Student: The target is an AMP-binding enzyme C-terminal domain-containing protein, and the site is a helical patch with neighboring loops.

Its sequence is: MFPDRKKDLVKLQFGEYVSLGKVESELKACPLVDNICVYADPTKDNCVAIVSPVQQNLEELASSLGKTDLRLEKLCLDDDISKAVLKMLINVGKKARLEKFEFPSRVHLTSERWTPESDLVTAAFKLKRKIIQNRYQEDINRMYS

The starting antibody Fv is: VH: QVQLVQSGAEVKKPGSSVKVSCKASGGTSSTFTASWVRQAPGQGLEWMGWIFSLAGRTNYAQKFQGRVIITADESSNTAYMELNSLKSEDTAVYYCAKLEVMYGPNDDDRFTMVIDIWGQGTMVTVSS VL: DIVLTQTPLSLPVSLGDQASISCRSSQSFLDSDGSNNVHWYLQKPGQSPKLLIYKGSNRLSGVPDRFSGSGSGTDFTLKISRVEAEDLGVYFCSQIGHGARTTFGAGTKLELK

Modelled complex:
């Protein structure tokens, strides 16, 4: 478990604290997740997640939903796939005994790989939260709407 | 590098059931997505269904809907096919096969699922 | 479901002959770029089927270049430029339709005259 820094701890609308690093660490156990960034708006009672998926695992999931012969970008835009990924994240979170407010209420899938070259993670593969948040701000707004 | 090993041959009476196992070994420790295909003596290949173990989802051929149950045990990397209410027409070799993600050439990144690796087959004989 | 019709059902040859096997699909499954989604298998006597060609023309590693696949729309062909003894057996075409449902052709037996 990563140590919680003050910027990684968010107090939600009803006073519950979300440790972003804790939730991300637990949900990264999901086989669909290559990288995950959890965002929590302190004016809300829930958090949301941005997921960079493991491509072949997402493609297998898509096939099980009858969706084949598609590019990764299209899979990440598919609402049925996003809902299935969210269900799997919730199952992982239940096994990790996360509290209800720690479960993401929505997930955004991105086909963008998070590498040091993309500037979304450091050379040590730590999340650059502010950069990720700015990059996906429209998607975060959509997940809370 | 993945190898699929199936359970041994079975002789069954009409009206009974059979459950064939298929254990995956070798390769990477990833999820197991399996297809079941049968072949009656001297006949062609007949797809029965598949299981996507990652999501616990199945899809069955219409001919077998209501008679076939395909399951998987992720902890042992084993898939199972159970066929109920056996008839003499169910006498066949039953294959498990692994579905793989494959791409076209020249950076075509549109994926397909294709049956690539097959088990050795399990003969099931239904006779009175 | 898709129905795949293979012709011929039996193909007698001499070693060294060119062989051609046809597979016709009941539906044009292909997407906007006309991709060929037919797969070809060889089953030798007493053996499990073996994938030779996927997505119309892509040879699997280890498959000799005398095997070639082609076609589009509803009509697909497997050719063997010079038949060798190890090529004898039953050839199946296969296609994956909606819901990832798999269909096989009835098979073509490649056998010596």
């Amino acid at each position: 478990m990563f140590p919680d820094r003050k910027k990684d701890l968010v107090k939600l609308q009803f006073g519950e604290y979300v440790s972003l690093g804790k939730v991300e660490s637990e949900l990264k156990a999901c086989p669909l997740v290559d990288n995950i960034c959890v965002y929590a708006d302190p004016t809300k009672d829930n958090c949301v997640a941005i997921v960079s998926p493991v491509q072949q695992n997402l493609e297998e999931l898509a096939s099980s939903l009858g969706k084949t012969d598609l590019r990764l970008e299209k899979l990440c835009l598919d609402d049925d796939i996003s809902k299935a990924v969210l269900k799997m994240l919730i199952n992982v979170g239940k096994k990790a005994r996360l509290e209800k407010f720690e479960f993401p209420s929505r997930v955004h899938l991105t086909s963008e790989r998070w590498t040091p070259e993309s500037d979304l993670v450091t050379a040590a593969f730590k999340l650059k939260r502010k950069i990720i948040q700015n990059r996906y701000q429209e998607d975060i707004n959509r997940m809370y709407s | 590098q993945v190898q699929l090993v199936q359970s041994g041959a079975e002789v069954k009476k009409p009206g009974s059931s059979v459950k064939v196992s298929c254990k995956a070994s070798g390769g990477t420790s990833s999820t197991f997505t399996a297809s079941w295909v049968r072949q009656a003596p001297g006949q062609g290949l007949e797809w029965m269904g598949w299981i996507f173990s990652l999501a616990g989802r199945t899809n069955y051929a219409q001919k077998f809907q209501g008679r076939v149950i395909i399951t998987a045990d992720e902890s042992s990397n084993t898939a199972y096919m159970e066929l109920n209410s056996l008839k003499s027409e169910d006498t066949a070799v039953y294959y498990c096969a692994k579905l793989e993600v494959m791409y076209g050439p020249n950076d075509d990144d549109r994926f397909t699922m294709v049956i690539d690796i097959w088990g050795q087959g399990t003969m099931v004989t239904v006779s009175s | 479901d898709i129905v795949l019709t293979q012709t011929p059902l039996s193909l007698p040859v001499s070693l060294g002959d060119q062989a051609s096997i046809s597979c016709r699909s009941s539906q044009s499954f292909l997407d906007s770029d006309g991709s060929n989604n037919v797969h070809w298998y060889l089953q030798k006597p007493g053996q499990s089927p073996k994938l030779l060609i996927y997505k119309g023309s892509n040879r699997l590693s280890g498959v000799p270049d005398r095997f070639s696949g082609s076609g589009s729309g509803t009509d697909f062909t497997l050719k063997i430029s010079r038949v060798e003894a190890e090529d004898l057996g039953v050839y199946f075409c296969s296609q994956i339709g909606h819901g990832a449902r798999t269909t096989f052709g009835a098979g073509t037996k490649l056998e010596l005259k």

Tutor: The binder covers acidic target Glu59, Glu60 and Asp69, along with nearby hydrophobic side chains. Binder residues are marked heavy or light, and numbering runs sequentially along each chain. Every structure and every mutation's effect here is computed rather than measured.

Student: Heavy Arg57 rests against target Ser64 and Leu65. Heavy Phe111 touches target Glu59, Thr68 and Leu75, and shares a backbone hydrogen bond with Asp69. Does heavy p.Arg57Lys + p.Phe111His improve binding?

Tutor: No, predicted binding is far worse. No reliable pose emerges. Histidine may pack less well than the more hydrophobic phenylalanine, but either mutation could be responsible.

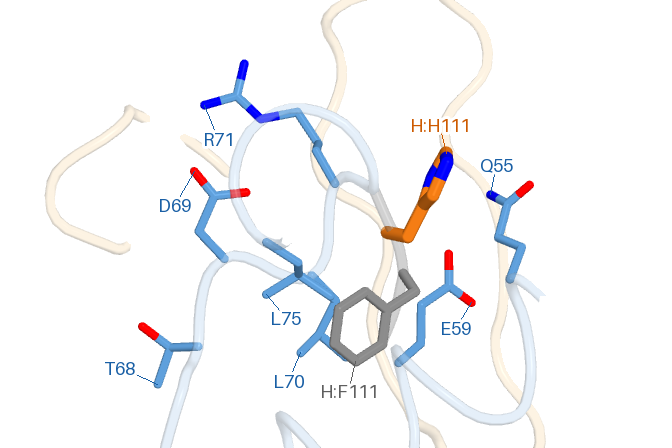
Heavy p.Phe111His, old side chain gray and new orange, is shown with target Glu59, Thr68 and Leu75 in blue. Throughout, dashed lines are the polar contacts of just the one model drawn; the discussion ignores those that don't recur across predictions.

Student: Heavy Leu54 contacts target Pro31, Leu32 and Met88, while heavy Asp109 forms a salt bridge with target Arg71, near Glu73. I need something at least as good as the running best. Does heavy p.Leu54Asp + p.Asp109Leu clear that bar?

Tutor: No, it is predicted to fall far short. Its placement is uncertain, but putting charge against a hydrophobic patch and removing a salt bridge could both hurt.

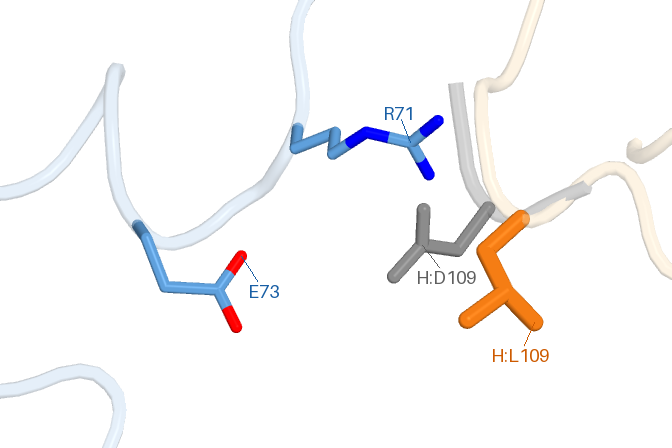
Heavy p.Asp109Leu is overlaid on the earlier pose beside target Arg71 and Glu73.

Student: Heavy Phe52 lies against target Glu60, Leu61 and Ser64, with heavy Leu54 on that hydrophobic patch. Describe the change in predicted affinity from heavy p.Phe52Asn + p.Leu54Met.

Tutor: It falls sharply, leaving no trustworthy pose. Methionine remains hydrophobic, so losing the aromatic ring seems the likelier cause.

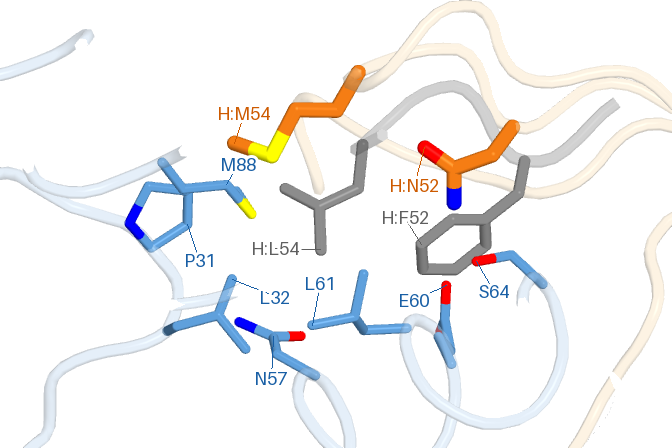
Heavy p.Phe52Asn + p.Leu54Met is overlaid on the earlier pose near target Pro31, Glu60 and Ser64.

Student: Heavy Ala55 grazes target Leu61, heavy Tyr103 hydrogen-bonds to target Glu59, and light Lys55 pairs with target Asp69. After heavy p.Ala55Ile + heavy p.Tyr103Glu + light p.Lys55Gln, is binding more or less avid?

Tutor: Far less avid, the prediction suggests. The contacts are unresolved, but adding an acid and removing a base probably suits this acidic surface poorly.

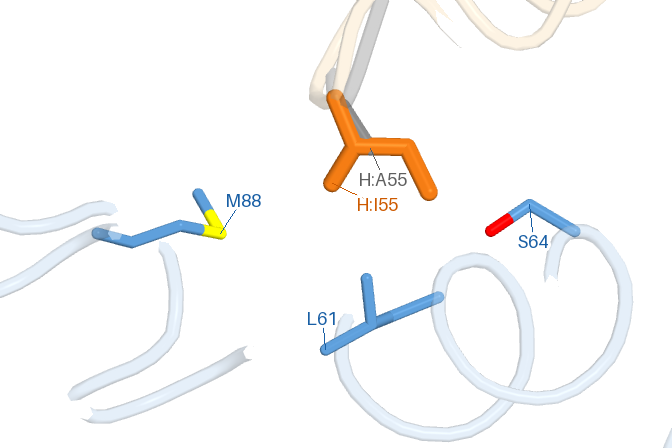
Heavy p.Ala55Ile is overlaid on the earlier pose near target Leu61, Ser64 and Met88.

Student: Heavy Leu54 covers the patch around target Pro31, and heavy Arg110 lines target Asp69, Leu70 and Arg71. Up, down or flat: how does heavy p.Leu54Pro + p.Arg110Glu affect binding?

Tutor: Far down in the prediction, with no dependable pose. Proline may distort its loop, and glutamate may repel target Asp69. The starting design remains the running best.

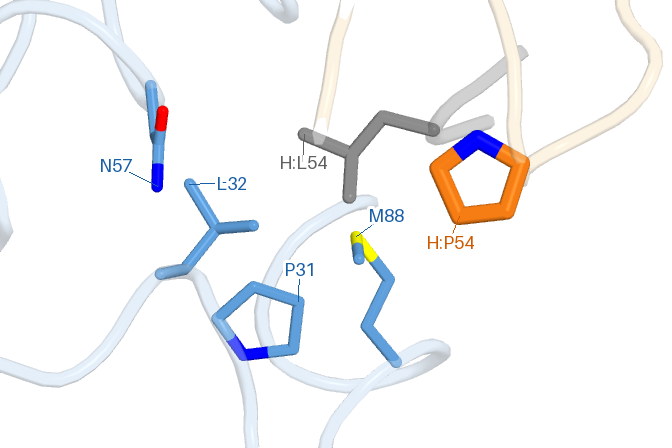
Heavy p.Leu54Pro is overlaid on the earlier pose near target Pro31, Leu32 and Met88.

Student: Heavy Ala55 only brushes target Leu61, and light Asp31 sits near the like-charged target Asp69. Before I order heavy p.Ala55Phe + light p.Asp31Asn, does it hurt binding?

Tutor: No, it is predicted to help, and this mutant becomes the running best. Heavy Phe55 reaches target Leu32, Glu60, Leu61 and Met88, taking over some packing from its neighbors. Light Asn31 and Ser35 hydrogen-bond to target Asp69. Fuller hydrophobic packing and relieved repulsion may both contribute.

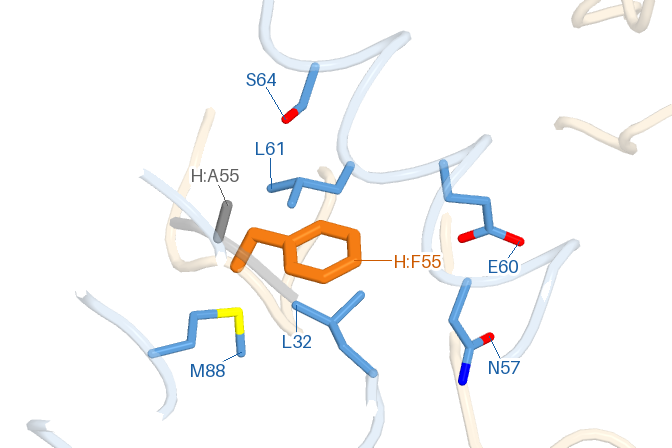
Heavy p.Ala55Phe is shown with target Leu32, Glu60, Leu61 and Met88.

Student: Heavy Val101 touches target Gln56 and Glu59, while light His98 has no consistent contact. Does heavy p.Val101Leu + light p.His98Pro improve binding?

Tutor: No, it is computed to be roughly neutral, so neither is kept. Leucine also reaches target Glu60, but light Asn31 loses its hydrogen bond and heavy Arg57 its packing against target Ser64. These shifts may cancel.

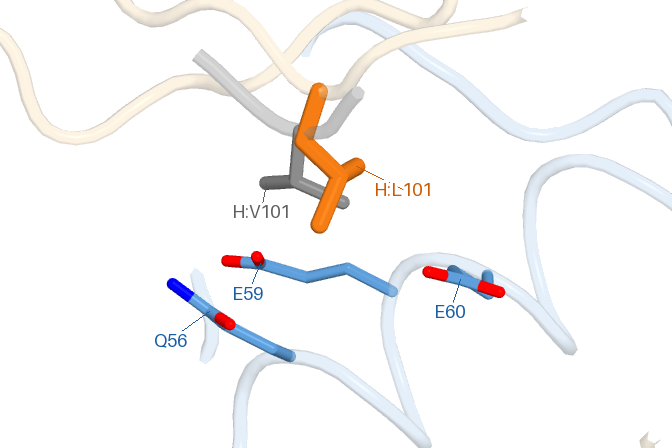
Heavy p.Val101Leu is shown with target Gln56, Glu59 and Glu60.

Student: Heavy Tyr103 hydrogen-bonds to target Glu59, and light Ser35 to target Asp69. Does heavy p.Tyr103Asn + light p.Ser35Tyr at least match the running best?

Tutor: No, modelled binding falls far short. The asparagine scarcely reaches target Glu59, and the new tyrosine touches target Asp69 without hydrogen bonding. Heavy Asp109 also loses its salt bridge. Those lost polar contacts plausibly explain the drop.

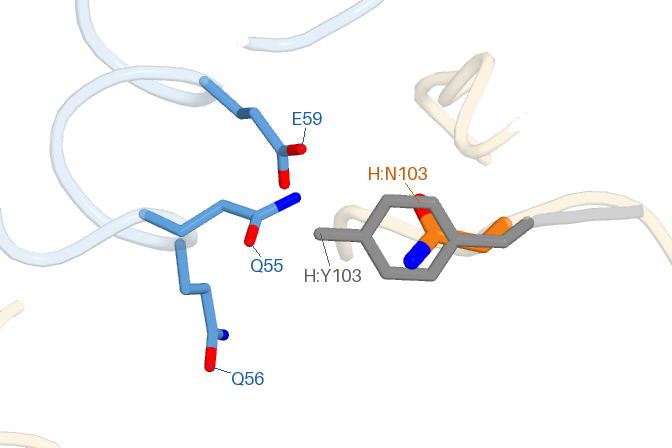
Heavy p.Tyr103Asn is shown with target Gln55, Gln56 and Glu59.

Student: Heavy Leu54 now rests on target Pro31, and light Gly99 skims target Gly66. Describe how predicted affinity changes with heavy p.Leu54Met + light p.Gly99Pro.

Tutor: It rises, and both mutations carry forward. Methionine touches target Pro31 and Asn57. Proline brushes target Ser63 through Gly66, and light His98 gains a hydrogen bond to that glycine's backbone. Longer reach, a stiffer loop or both could be helping.

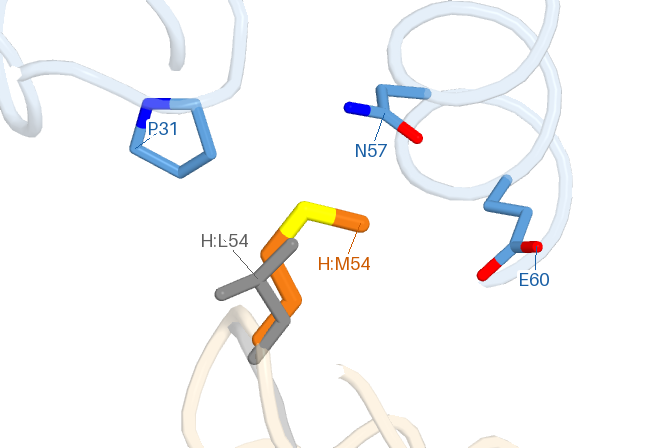
Heavy p.Leu54Met is shown with target Pro31, Asn57 and Glu60.

Student: Heavy Thr33 hydrogen-bonds to target Glu60, and heavy Met113 lies against target Glu60 and Ser63. After heavy p.Thr33Gly + p.Met113Gln, is binding more or less avid?

Tutor: Much less avid, as modelled. Glycine makes no lasting contact, and glutamine hydrogen-bonds to target Ser63 but leaves Glu60. New hydrogen bonds from heavy Thr31 apparently cannot offset these losses and reduced packing nearby.

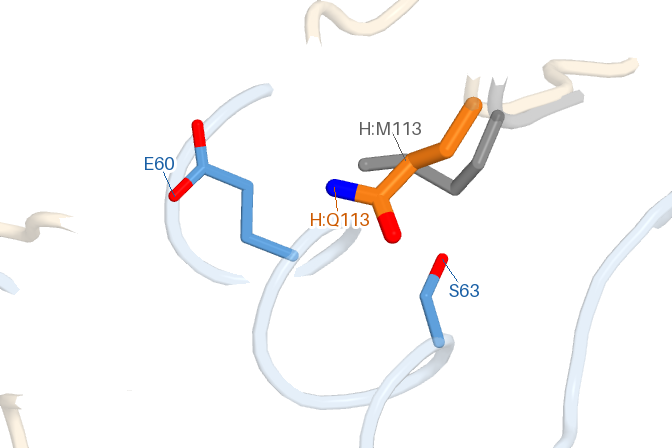
Heavy p.Met113Gln is shown with target Glu60 and Ser63.

Student: Heavy Val101 now touches target Glu59, and heavy Met113 spans target Glu60 and Ser63. Is binding up, down or flat with heavy p.Val101Leu + p.Met113Leu?

Tutor: Flat, by prediction, so the running best stands. Heavy Leu101 adds target Gln56 and Glu60, while heavy Leu113 keeps only target Ser63. The packing seems merely redistributed.

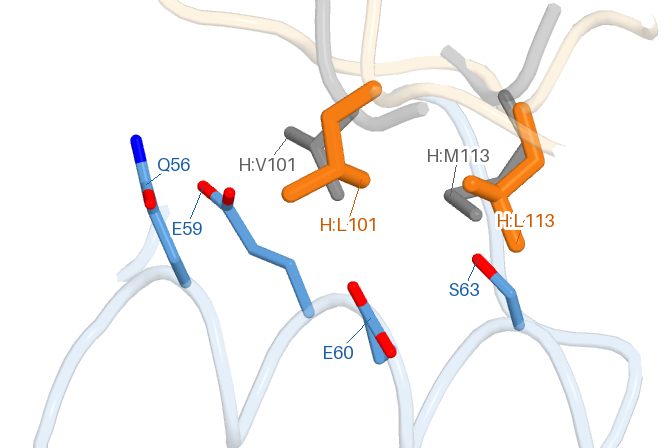
Heavy p.Val101Leu + p.Met113Leu is shown with target Gln56, Glu59, Glu60 and Ser63.

Student: Heavy Val101 meets target Glu59, and light Pro99 skims target Ser63 through Gly66. Before heavy p.Val101Arg + light p.Pro99Gln goes on the order sheet, does it hurt binding?

Tutor: Yes, predicted binding suffers. Arginine forms salt bridges with target Glu59 and Glu60 and a hydrogen bond with Gln56. However, light Gln99 has no stable contact, light His98 loses its hydrogen bond, and heavy Phe111 leaves target Leu70. Charged groups must shed water to pair, so the bridges may not repay those losses.

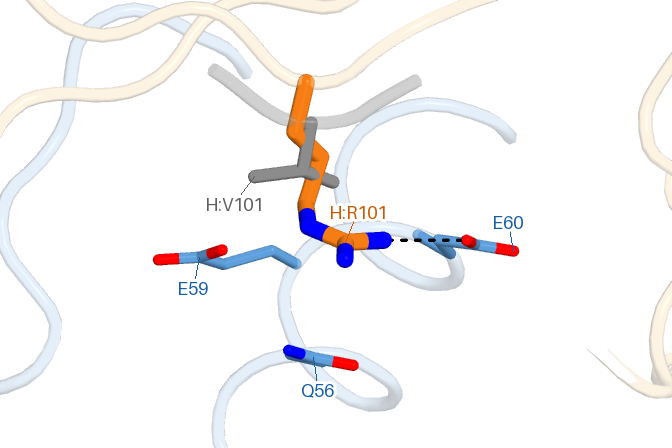
Heavy p.Val101Arg is shown with target Gln56, Glu59 and Glu60.

Student: Heavy Phe55 contacts target Leu32, Glu60, Leu61 and Met88. Heavy Tyr103 and light Asn31 hydrogen-bond to target Glu59 and Asp69, respectively. Does heavy p.Phe55Trp + heavy p.Tyr103Leu + light p.Asn31Gln improve binding?

Tutor: No, binding is expected to be far worse. Without a credible pose, contacts cannot say why. Tryptophan may be too bulky, and leucine cannot replace tyrosine's hydrogen bond.

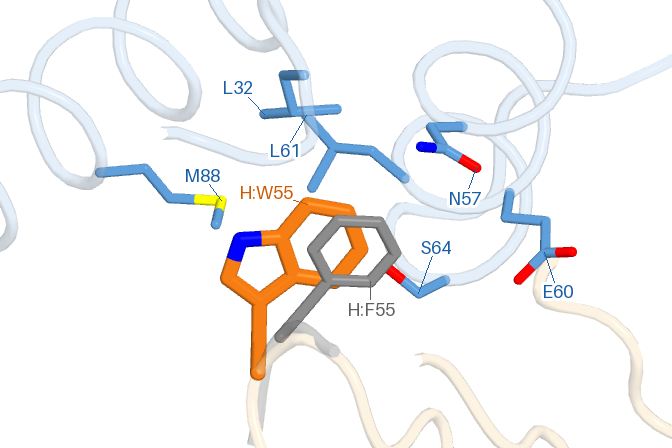
Heavy p.Phe55Trp is overlaid on the earlier pose near target Leu32, Leu61 and Met88.

Student: Heavy Ser30 has no persistent contact, light Asp33 sits near target Asp69, and light His98 hydrogen-bonds to target Gly66. Is heavy p.Ser30Asn + light p.Asp33Tyr + light p.His98Pro at least as good as the running best?

Tutor: Yes, it is predicted to surpass it, and all three are kept. Light Tyr33 settles against target Leu70 and Lys74, light Pro98 touches target Gly66 without the hydrogen bond, and heavy Asn30 remains unengaged. Trading repulsion for packing is a plausible reason, though no mutant isolates it.

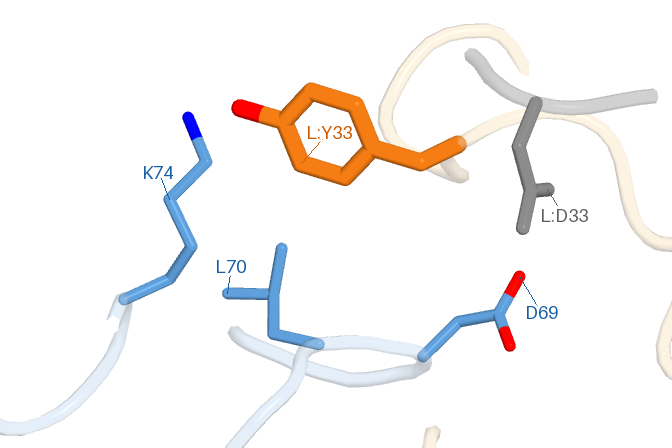
Light p.Asp33Tyr is shown near target Asp69, Leu70 and Lys74, with the old binder laid onto the new pose.

Student: Which design is best overall?

Tutor: That last mutant, which is predicted to bind far better than the start. It carries heavy p.Ser30Asn + p.Leu54Met + p.Ala55Phe and light p.Asp31Asn + p.Asp33Tyr + p.His98Pro + p.Gly99Pro.

Its sequence is: VH: QVQLVQSGAEVKKPGSSVKVSCKASGGTSNTFTASWVRQAPGQGLEWMGWIFSMFGRTNYAQKFQGRVIITADESSNTAYMELNSLKSEDTAVYYCAKLEVMYGPNDDDRFTMVIDIWGQGTMVTVSS VL: DIVLTQTPLSLPVSLGDQASISCRSSQSFLNSYGSNNVHWYLQKPGQSPKLLIYKGSNRLSGVPDRFSGSGSGTDFTLKISRVEAEDLGVYFCSQIGPPARTTFGAGTKLELK

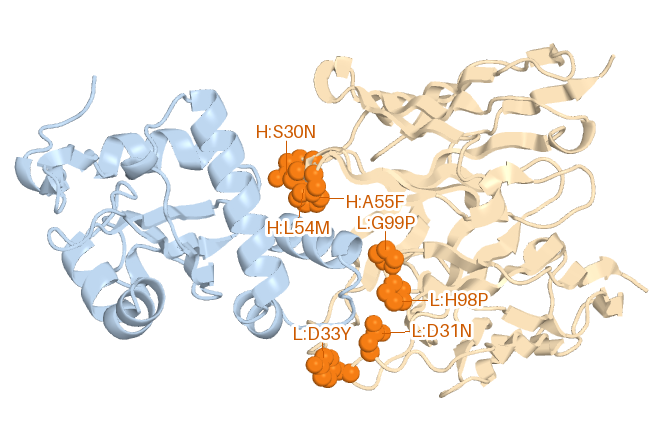
The final complex shows the target in pale blue, the binder in pale orange and side chains changed from the start as orange spheres.

Student: What does this target want from a binder?

Tutor: Mutations came in groups, so individual preferences are inferences. The predictions favor aromatic packing from heavy Phe52, Phe55 and Phe111, a flexible hydrophobic residue at heavy 54, and nonpolar side chains at heavy 101 and 113, where leucine is tolerated. They favor keeping hydrogen bonds from heavy Thr33 and Tyr103 to target Glu60 and Glu59, and salt bridges from heavy Asp109 and light Lys55 to target Arg71 and Asp69, respectively. Along target Gly66 to Lys74, they prefer light Asn31, Tyr33, Ser35 and Pro99.

They disfavor acids facing the target's acids, aspartate or proline at heavy 54, and giving up established rings or hydrogen bonds. Extra salt bridges alone do not assure better predicted binding.